# Editing a minibinder against GreA

The target is transcription elongation factor GreA: MSQSVPMTEEGYRSLQDELKHLIRVERPKVVQDIAEARSHGDLSENAEYDAAKNRQGFIEGRIKELNDKIARAEVIKPGDVVTDKIVFGASVTLFDVDTDSEVTYKIVGEDEADLKHGKISVTSPVGRALIGHRLDDEVRIKVPSGLKIYEVVNIAYM

The starting minibinder: GREEKIEEYSEKLEEYYEEYLKKGKSPDVIYVLILNSFFLYEDPDEEFEENFEEYYEEFMEAYENR

Modelled complex:
Amino acid sequence: MSQSVPMTEEGYRSLQDELKHLIRVERPKVVQDIAEARSHGDLSENAEYDAAKNRQGFIEGRIKELNDKIARAEVIKPGDVVTDKIVFGASVTLFDVDTDSEVTYKIVGEDEADLKHGKISVTSPVGRALIGHRLDDEVRIKVPSGLKIYEVVNIAYM
Amino acid sequence: GREEKIEEYSEKLEEYYEEYLKKGKSPDVIYVLILNSFFLYEDPDEEFEENFEEYYEEFMEAYENR
């Protein structure tokens, strides 16, 4: 059962590229690594074989995950009209009042979210709270750890 | 007044929501489509924009209970 989810064009392309790489490069390589490990003797105590099989499992699991995400993705292009408001696809630079520092988030779909690279889901607490705000707005967000206070210092669209 | 403005926004939200439902869009996709369309074309006032999540949740609750 799949339910379609919004995704940026960049995110969709990125997932497709990763899927192609896994299928065309990583999967054949691990199959070869397994075959080479088998040539070294008893498989029940073969650390090289065990490592290759673990890698294979990861690769196949990731391929399945990417296929699912790509199949349920609905690509939503940013609007062509100027907006001074934060909507889906915006890259937003925020000043964190508590830490006295800046952070930049791109508001994206759930399946392309990656906090390590500054991509937050439009459905996340921070993502939802940013929607509709403009440059210089103060945004107050309830999160499990308390109250986060940000100031919007830049909004950009690709 | 204020209540009339909110009611107008809610009626417009319903129009968008039903249109996208007819096209077979999922709730998460509809949210993003409405978000983009509403802020682009309806140009709501600042209070509505800043509290859109709360108004949308209220709209969805009312709509599902019809």
């Amino acid at each position: 059962m799949s339910q379609s989810v919004p995704m940026t064009e960049e995110g969709y392309r990125s997932l497709q590229d990763e899927l192609k790489h896994l299928i065309r490069v990583e999967r054949p390589k691990v199959v070869q690594d397994i075959a080479e490990a088998r040539s070294h003797g008893d498989l029940s105590e073969n650390a090289e074989y065990d490592a290759a099989k673990n890698r294979q499992g990861f690769i196949e699991g990731r391929i399945k995950e990417l296929n699912d995400k790509i199949a349920r993705a609905e690509v939503i292009k940013p609007g062509d009209v100027v907006t001074d408001k934060i909507v889906f696809g915006a890259s937003v630079t925020l000043f964190d009042v508590d830490t006295d520092s800046e952070v930049t988030y791109k508001i994206v779909g759930e399946d392309e979210a990656d906090l390590k690279h500054g991509k937050i889901s439009v459905t996340s607490p921070v993502g939802r709270a940013l929607i509709g705000h403009r440059l210089d707005d103060e945004v107050r967000i309830k999160v499990p750890s308390g109250l986060k206070i940000y100031e919007v210092v830049n909004i950009a669209y690709m | 007044g204020r209540e009339e403005k909110i009611e107008e926004y809610s009626e417009k939200l319903e129009e968008y929501y039903e249109e996208y439902l007819k096209k077979g869009k999922s709730p998460d996709v509809i949210y993003v489509l409405i978000l983009n369309s509403f802020f682009l074309y309806e140009d709501p006032d600042e209070e509505f924009e800043e509290n859109f999540e709360e108004y949308y949740e209220e709209f969805m609750e009312a709509y599902e209970n019809r």

Every structure and binding effect described here is computed, not measured.

## The second helix and the loop before it

What verdict would you give L40N, in the binder's second helix? Favourable: predicted binding goes up. Leu40 has no lasting contact with the target, whereas Asn40 grazes target Gly79 and Val81, and binder Asp28 comes to rest against target Pro6. A polar amide may suit this edge better than an unused hydrophobic group, though such light contacts explain little. L40N enters the working design.

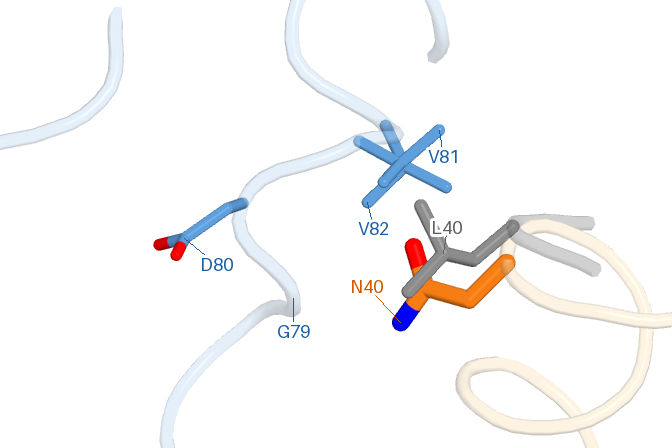
L40N is shown with the old side chain in gray, the new one in orange, and target Gly79, Asp80, Val81 and Val82 in blue. Each close-up shows one of several predicted models, with close polar atoms joined by dashes; the text counts only contacts that most of the models share.

Is it true that F39I, one position earlier, would leave binding unaffected? No, binding is predicted to drop. The ring of binder Phe39 lies against target Val87, Ile131 and Gly132, and with isoleucine the binder cannot be placed reliably. Both side chains are hydrophobic, so the ring's reach and flat shape probably matter. Phe39 stays.

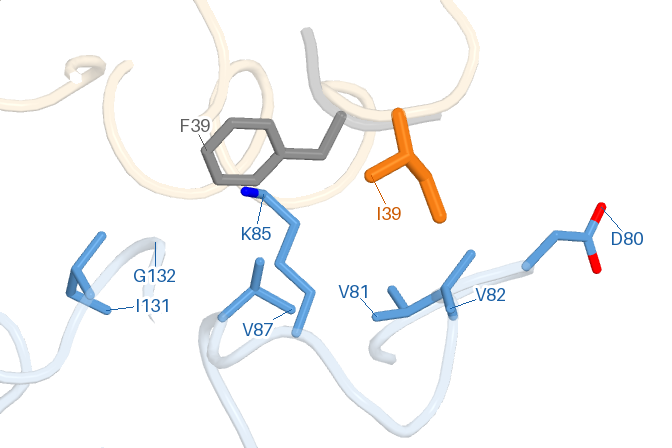
F39I is shown among target residues including Lys85, Val87, Ile131 and Gly132.

Should K25H, in the loop before this helix, be taken forward? No, it sharply undermines predicted binding. Binder Lys25 leans on target Glu74 and forms a salt bridge with it, while the histidine variant has no dependable modelled position. Histidine is shorter and mostly uncharged at neutral pH, so it is probably a poor partner for that carboxylate.

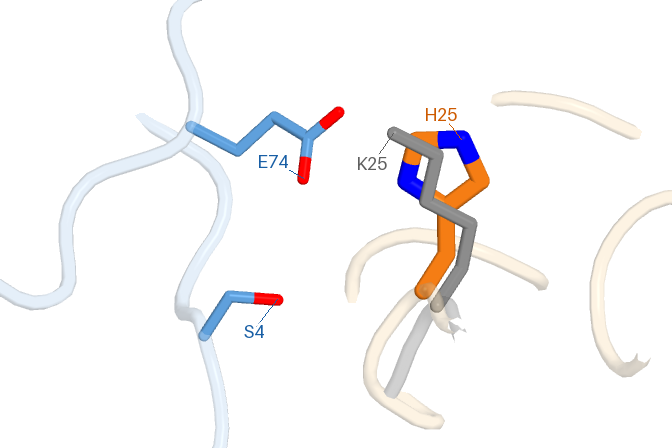
The K25H variant is laid onto the earlier design's pose, beside target Ser4 and Glu74.

## The middle of the third helix

Would you rate E53Y as positive, negative or null for affinity? Positive, according to the prediction. Binder Glu53 rests against target Arg128 and forms a salt bridge with it. Tyr53 keeps the packing and replaces the bridge with a hydrogen bond. An aromatic ring offers arginine a broad surface, which may more than repay the lost charge pair. E53Y joins L40N in the working design.

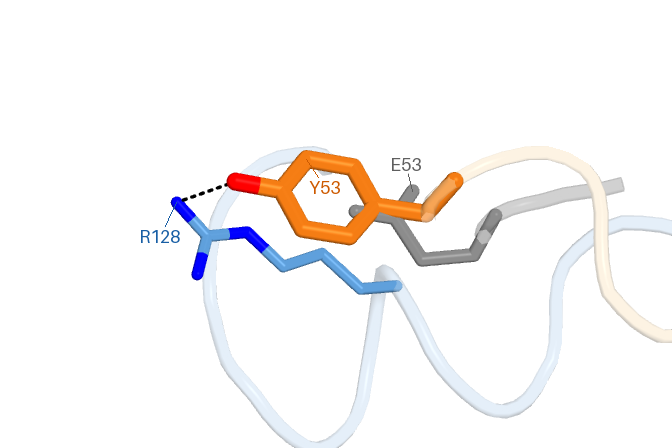
E53Y is shown beside target Arg128.

Is it fair to say that the neighbouring F52K variant outperforms the working design? No, it is predicted to bind far less well. Binder Phe52 only brushes target Ile131, and Lys52 has no stable partner. Binder Tyr53 gains contact with target Gly132, but binder Glu49 and Glu50 lose their packing against target Lys85 and His133, respectively. The ring may support the binder's own fold, a job a charged side chain would do poorly. Phe52 stays.

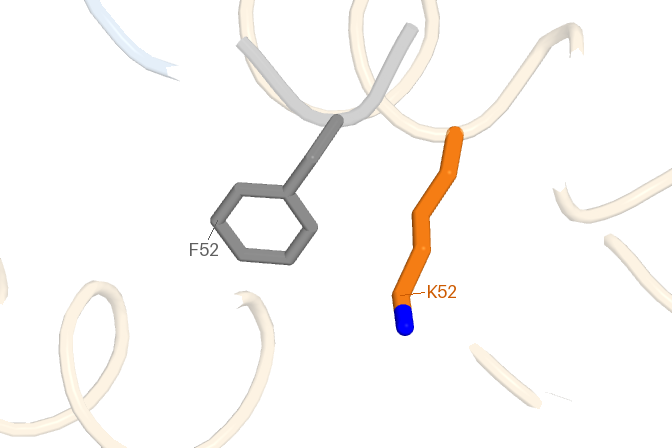
F52K is shown with the old binder laid onto the new pose and no target residue close enough to draw.

## Around target Ser4, Pro6 and His133

What is your verdict on the loop edit S26N? Strongly unfavourable: modelled binding falls a long way. Binder Ser26 nestles against target Gln3 and Ser4, hydrogen bonding to both the backbone and side chain of Ser4. The asparagine variant yields no trustworthy arrangement. Its longer amide probably cannot reproduce the close geometry of the small hydroxyl, and Ser26 is kept.

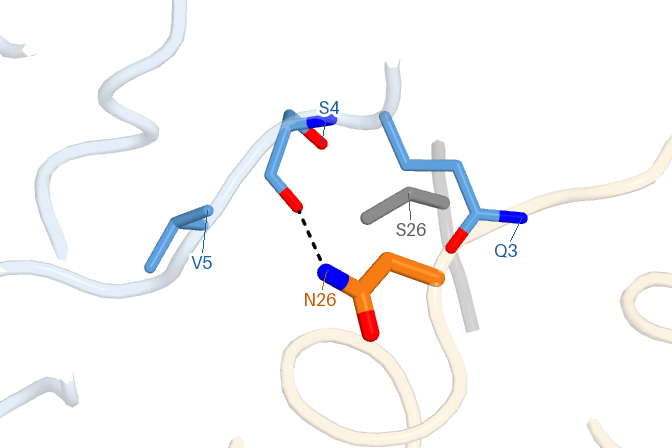
S26N is shown with target Gln3, Ser4 and Val5.

Would D28Y, early in the second helix, leave binding unchanged? No, the computed drop is large. Binder Asp28 makes only glancing contact with target Pro6, and with tyrosine the complex cannot be modelled confidently. There is little contact to lose, so the trouble may be the ring's bulk or the removal of a negative charge that favours the start of a helix. Asp28 stays.

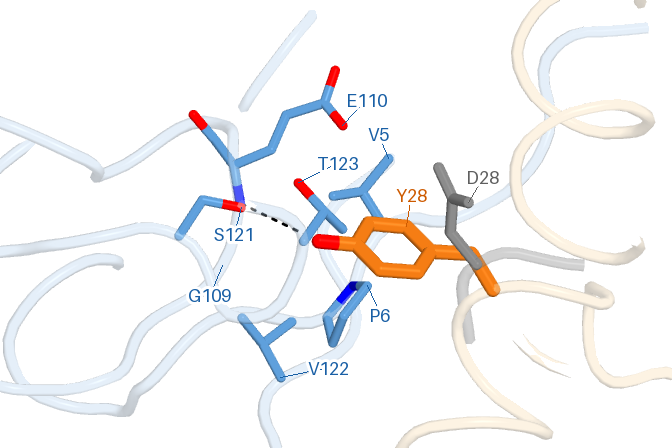
D28Y is shown among target residues including Val5, Pro6, Glu110 and Thr123.

Should E50Q, in the third helix, be adopted? It is optional, since predicted binding is about the same. Binder Glu50 lies against target His133, near the like charge of target Asp137. Gln50 keeps the packing and hydrogen bonds to Asp137, but binder Asn36 loses its hydrogen bond to the backbone of target Lys77. Gain and loss may cancel, and the working design retains Glu50.

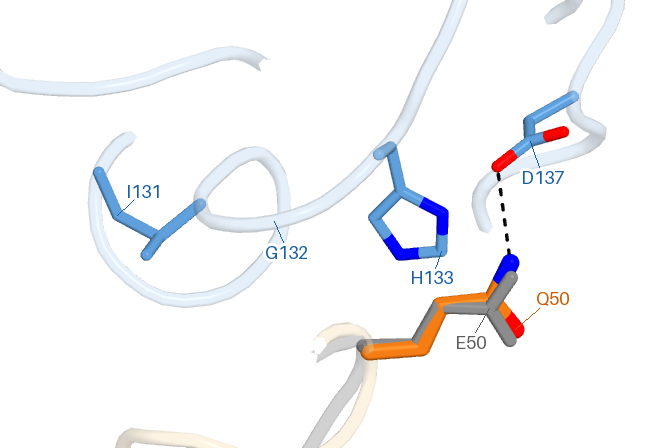
E50Q is shown with target Ile131, Gly132, His133 and Asp137.

Is V29T, in the second helix, positive, negative or null for affinity? Negative, by a wide predicted margin. Binder Val29 fits among target Ser4, Val5, Pro6 and Glu74. Thr29 hydrogen bonds to Glu74 but touches none of the other three, and binder Asn36 loses its bond to the backbone of target Lys77. The side chains have similar shapes, suggesting that this site prefers a methyl to a hydroxyl. Val29 stays.

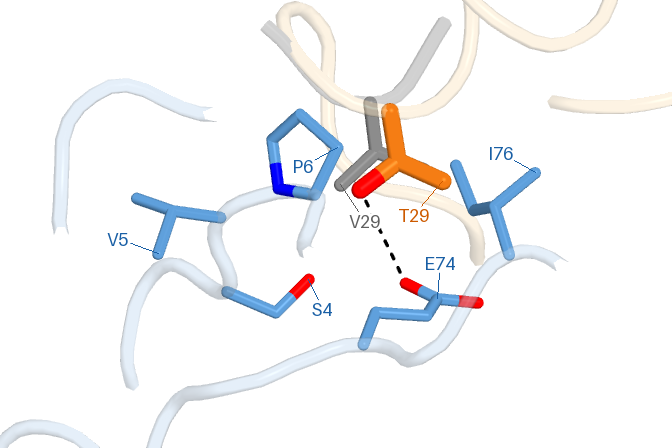
V29T is shown with target Ser4, Val5, Pro6, Glu74 and Ile76.

Does the D28E variant outperform the working design? No, their predicted binding is on par. Binder Asp28 skims target Pro6, and the longer Glu28 skims target Val5 as well. The charge is preserved and neither side chain packs firmly, which may explain why the extra methylene matters so little. Asp28 is retained.

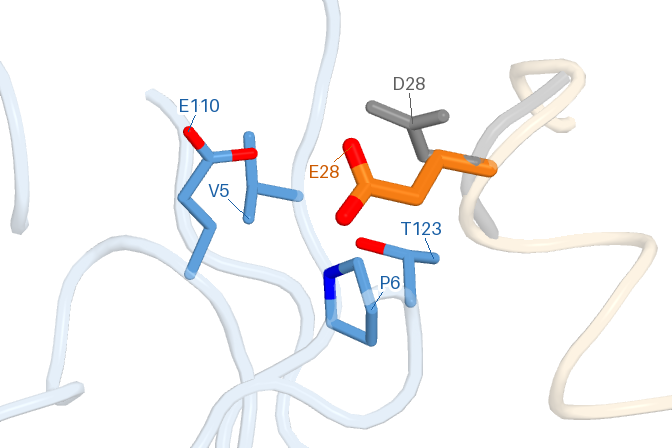
D28E is shown with target Val5, Pro6, Glu110 and Thr123.

How would you judge E50D, back in the third helix? Unfavourable: expected binding goes down. Like Glu50, binder Asp50 rests against target His133 and sits near the negative charge of target Asp137. It adds a hydrogen bond to His133, and binder Glu49 gains contact with target Gly132. These contacts do not explain the decline, though aspartate's weaker preference for helices might. Glu50 stays.

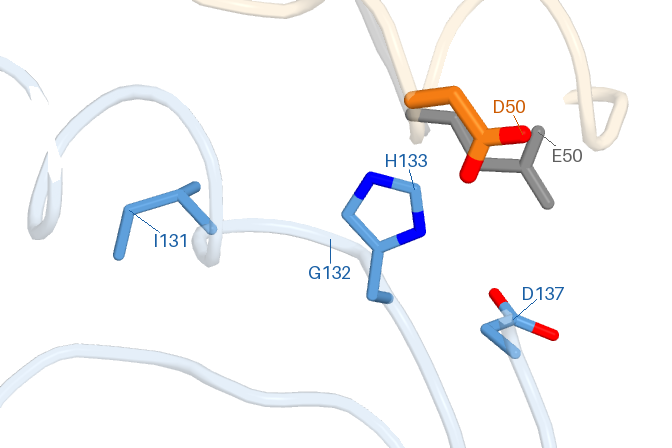
E50D is shown with target Ile131, Gly132, His133 and Asp137.

## Around target Lys85 and Arg134

Is it true that E49V, also in the third helix, would make no difference to binding? No, binding is predicted to rise. Binder Glu49 forms salt bridges with target Lys85 and Arg134, whereas Val49 sits against target Gly132 and His133. Binder Asp43 picks up the bridge to Arg134, and the backbone of binder Phe39 hydrogen bonds to Lys85, although binder Lys25, Ser26 and Glu50 lose some packing. A compact nonpolar group seems to fit this target loop well. E49V joins L40N and E53Y.

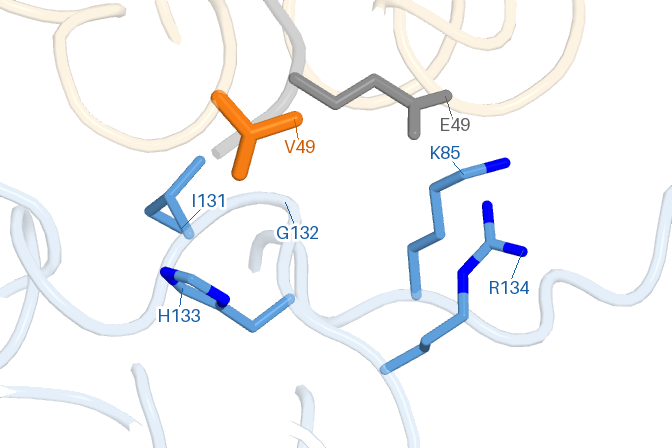
E49V is shown with target Lys85, Gly132, His133 and Arg134.

Should V49L follow at the same position? No, it severely weakens modelled binding. Binder Val49 touches target Gly132 and His133, but Leu49 keeps only Gly132. Binder Asp43 loses its bridges to target Lys85 and Arg134, while binder Tyr53 regains a hydrogen bond to target Arg128. Leucine is longer and branches farther from the backbone, so it may spoil the close fit against the loop.

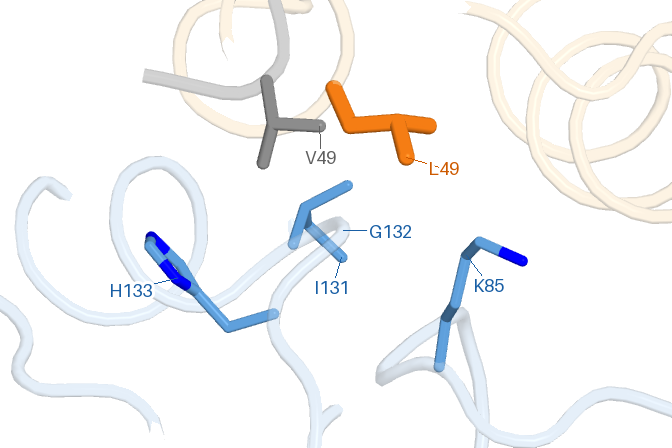
V49L is shown with target Lys85, Ile131, Gly132 and His133.

How would you rate D43P, in the loop between the second and third helices? Strongly negative for predicted affinity. Binder Asp43 pairs with target Lys85 and Arg134, while Pro43 makes no persistent contact. Binder Phe39 also loses its backbone hydrogen bond to Lys85, although binder Ser26 recovers packing against target Ser4. Proline restricts the backbone and lacks an amide hydrogen, so it may distort the loop as well as remove its contacts. Asp43 stays.

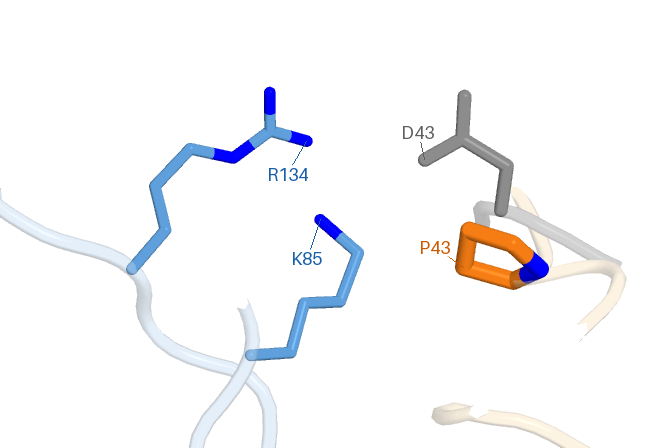
D43P is shown with target Lys85 and Arg134.

## The helices and their connecting loop

Is it accurate to say that M60L, late in the third helix, improves on the working design? No, computed binding is about level. Neither methionine nor leucine at this binder position stays in contact with the target. Both are hydrophobic and comfortable in helices, so the exchange probably disturbs little. Met60 is kept.

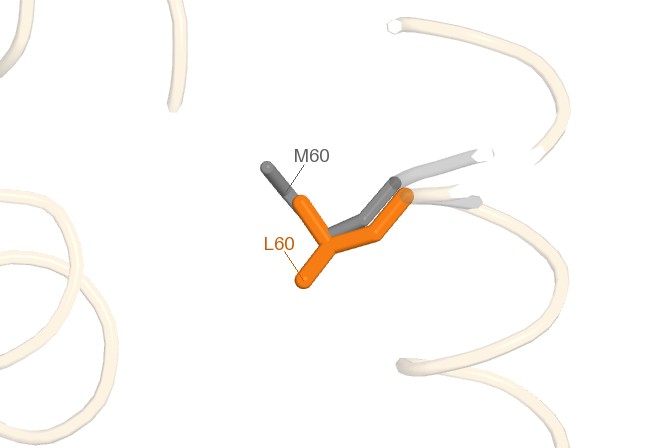
M60L is shown with no target residue close enough to draw.

What verdict would you give P44I, in the connecting loop? Unfavourable: predicted binding declines. Neither residue engages the target steadily, yet binder Leu35 loses its packing against target Val87, and binder Asp43 loses its bridge to target Lys85. The effect appears indirect, perhaps because proline holds the loop in a shape that positions the neighbouring helices. Pro44 stays.

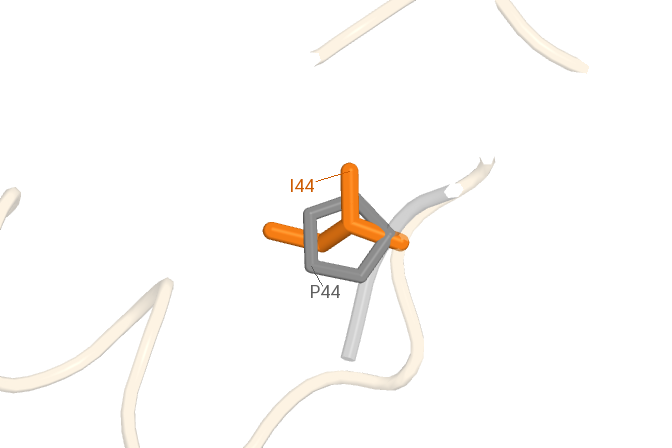
P44I is shown with no target residue near enough to include.

Would D43N leave binding unaffected? Yes, predicted binding is essentially unchanged. Binder Asp43 forms salt bridges with target Lys85 and Arg134, whereas Asn43 merely grazes Lys85. The bridges therefore seem dispensable, as can happen when water competes for exposed charges. This points to backbone disruption as the likelier cost of D43P in the earlier round. The working design keeps Asp43.

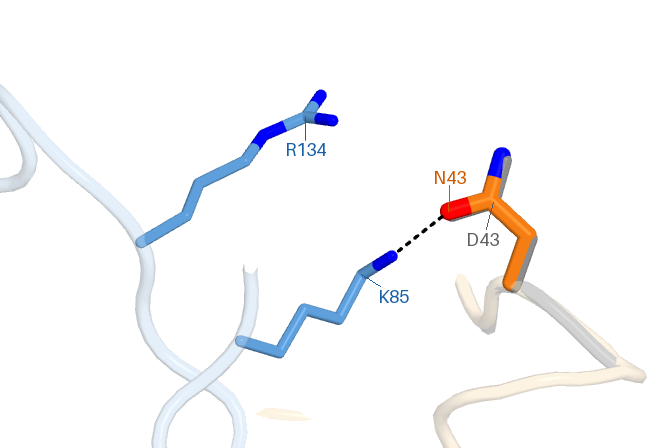
D43N is shown with target Lys85 and Arg134.

Should V29T be adopted in this round, now that the working design carries Val49? No, it again greatly undermines predicted binding. Binder Thr29 touches and hydrogen bonds to target Glu74 but gives up valine's contacts with target Ser4, Val5 and Pro6. Binder Asn36 also replaces binder Leu35 against target Val87. The same loss in both backgrounds supports a need for nonpolar packing at position 29.

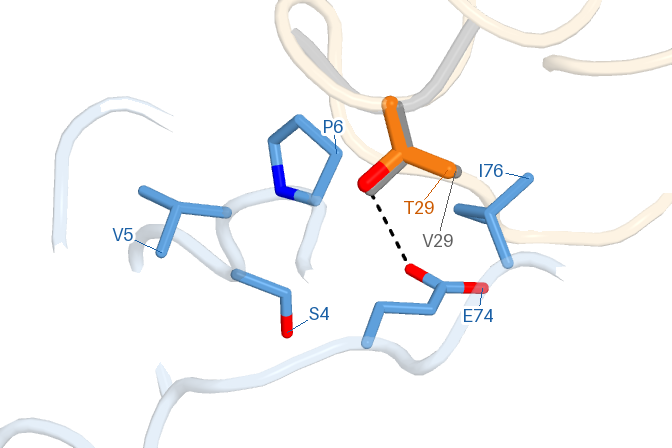
V29T is shown among target Ser4, Val5, Pro6, Glu74 and Ile76.

## The interface as a whole

The best design carries L40N, E49V and E53Y and is predicted to bind far better than the start: GREEKIEEYSEKLEEYYEEYLKKGKSPDVIYVLILNSFFNYEDPDEEFVENFYEYYEEFMEAYENR

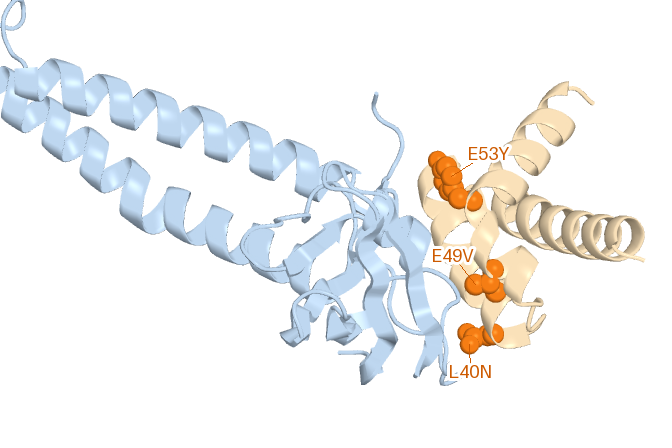
The final complex has the target in pale blue, the binder in pale orange, and side chains that differ from the start as orange spheres.

The predictions favour a hydrophobic face on the binder's second helix. Binder Val29 fits against target Ser4, Val5, Pro6 and Glu74, and the ring of binder Phe39 covers target Lys85, Val87, Ile131 and Gly132. Between them, binder Val32, Leu33 and Leu35, which no edit tests, meet a nonpolar patch including target Ile76, Val87 and Phe88.

Around that face, they favour a long positive side chain at binder position 25 for target Glu74, a small hydroxyl at 26 for target Ser4, and asparagine at 40, which hydrogen bonds to target Thr83 in the final model. The third helix does best with compact valine at 49 against target Gly132 and His133, and tyrosine at 53 against target Arg128. Binder Phe52 and Pro44 appear worth keeping for structural support, while Glu28, Asn43, Gln50 and Leu60 are tolerated alternatives.

The predictions argue against larger side chains at binder positions 26 and 49, histidine at 25, tyrosine at 28, a hydroxyl at 29, isoleucine at 39, proline at 43 and aspartate at 50. Against this surface, they tend to reward a close fit more dependably than an added hydrogen bond or salt bridge.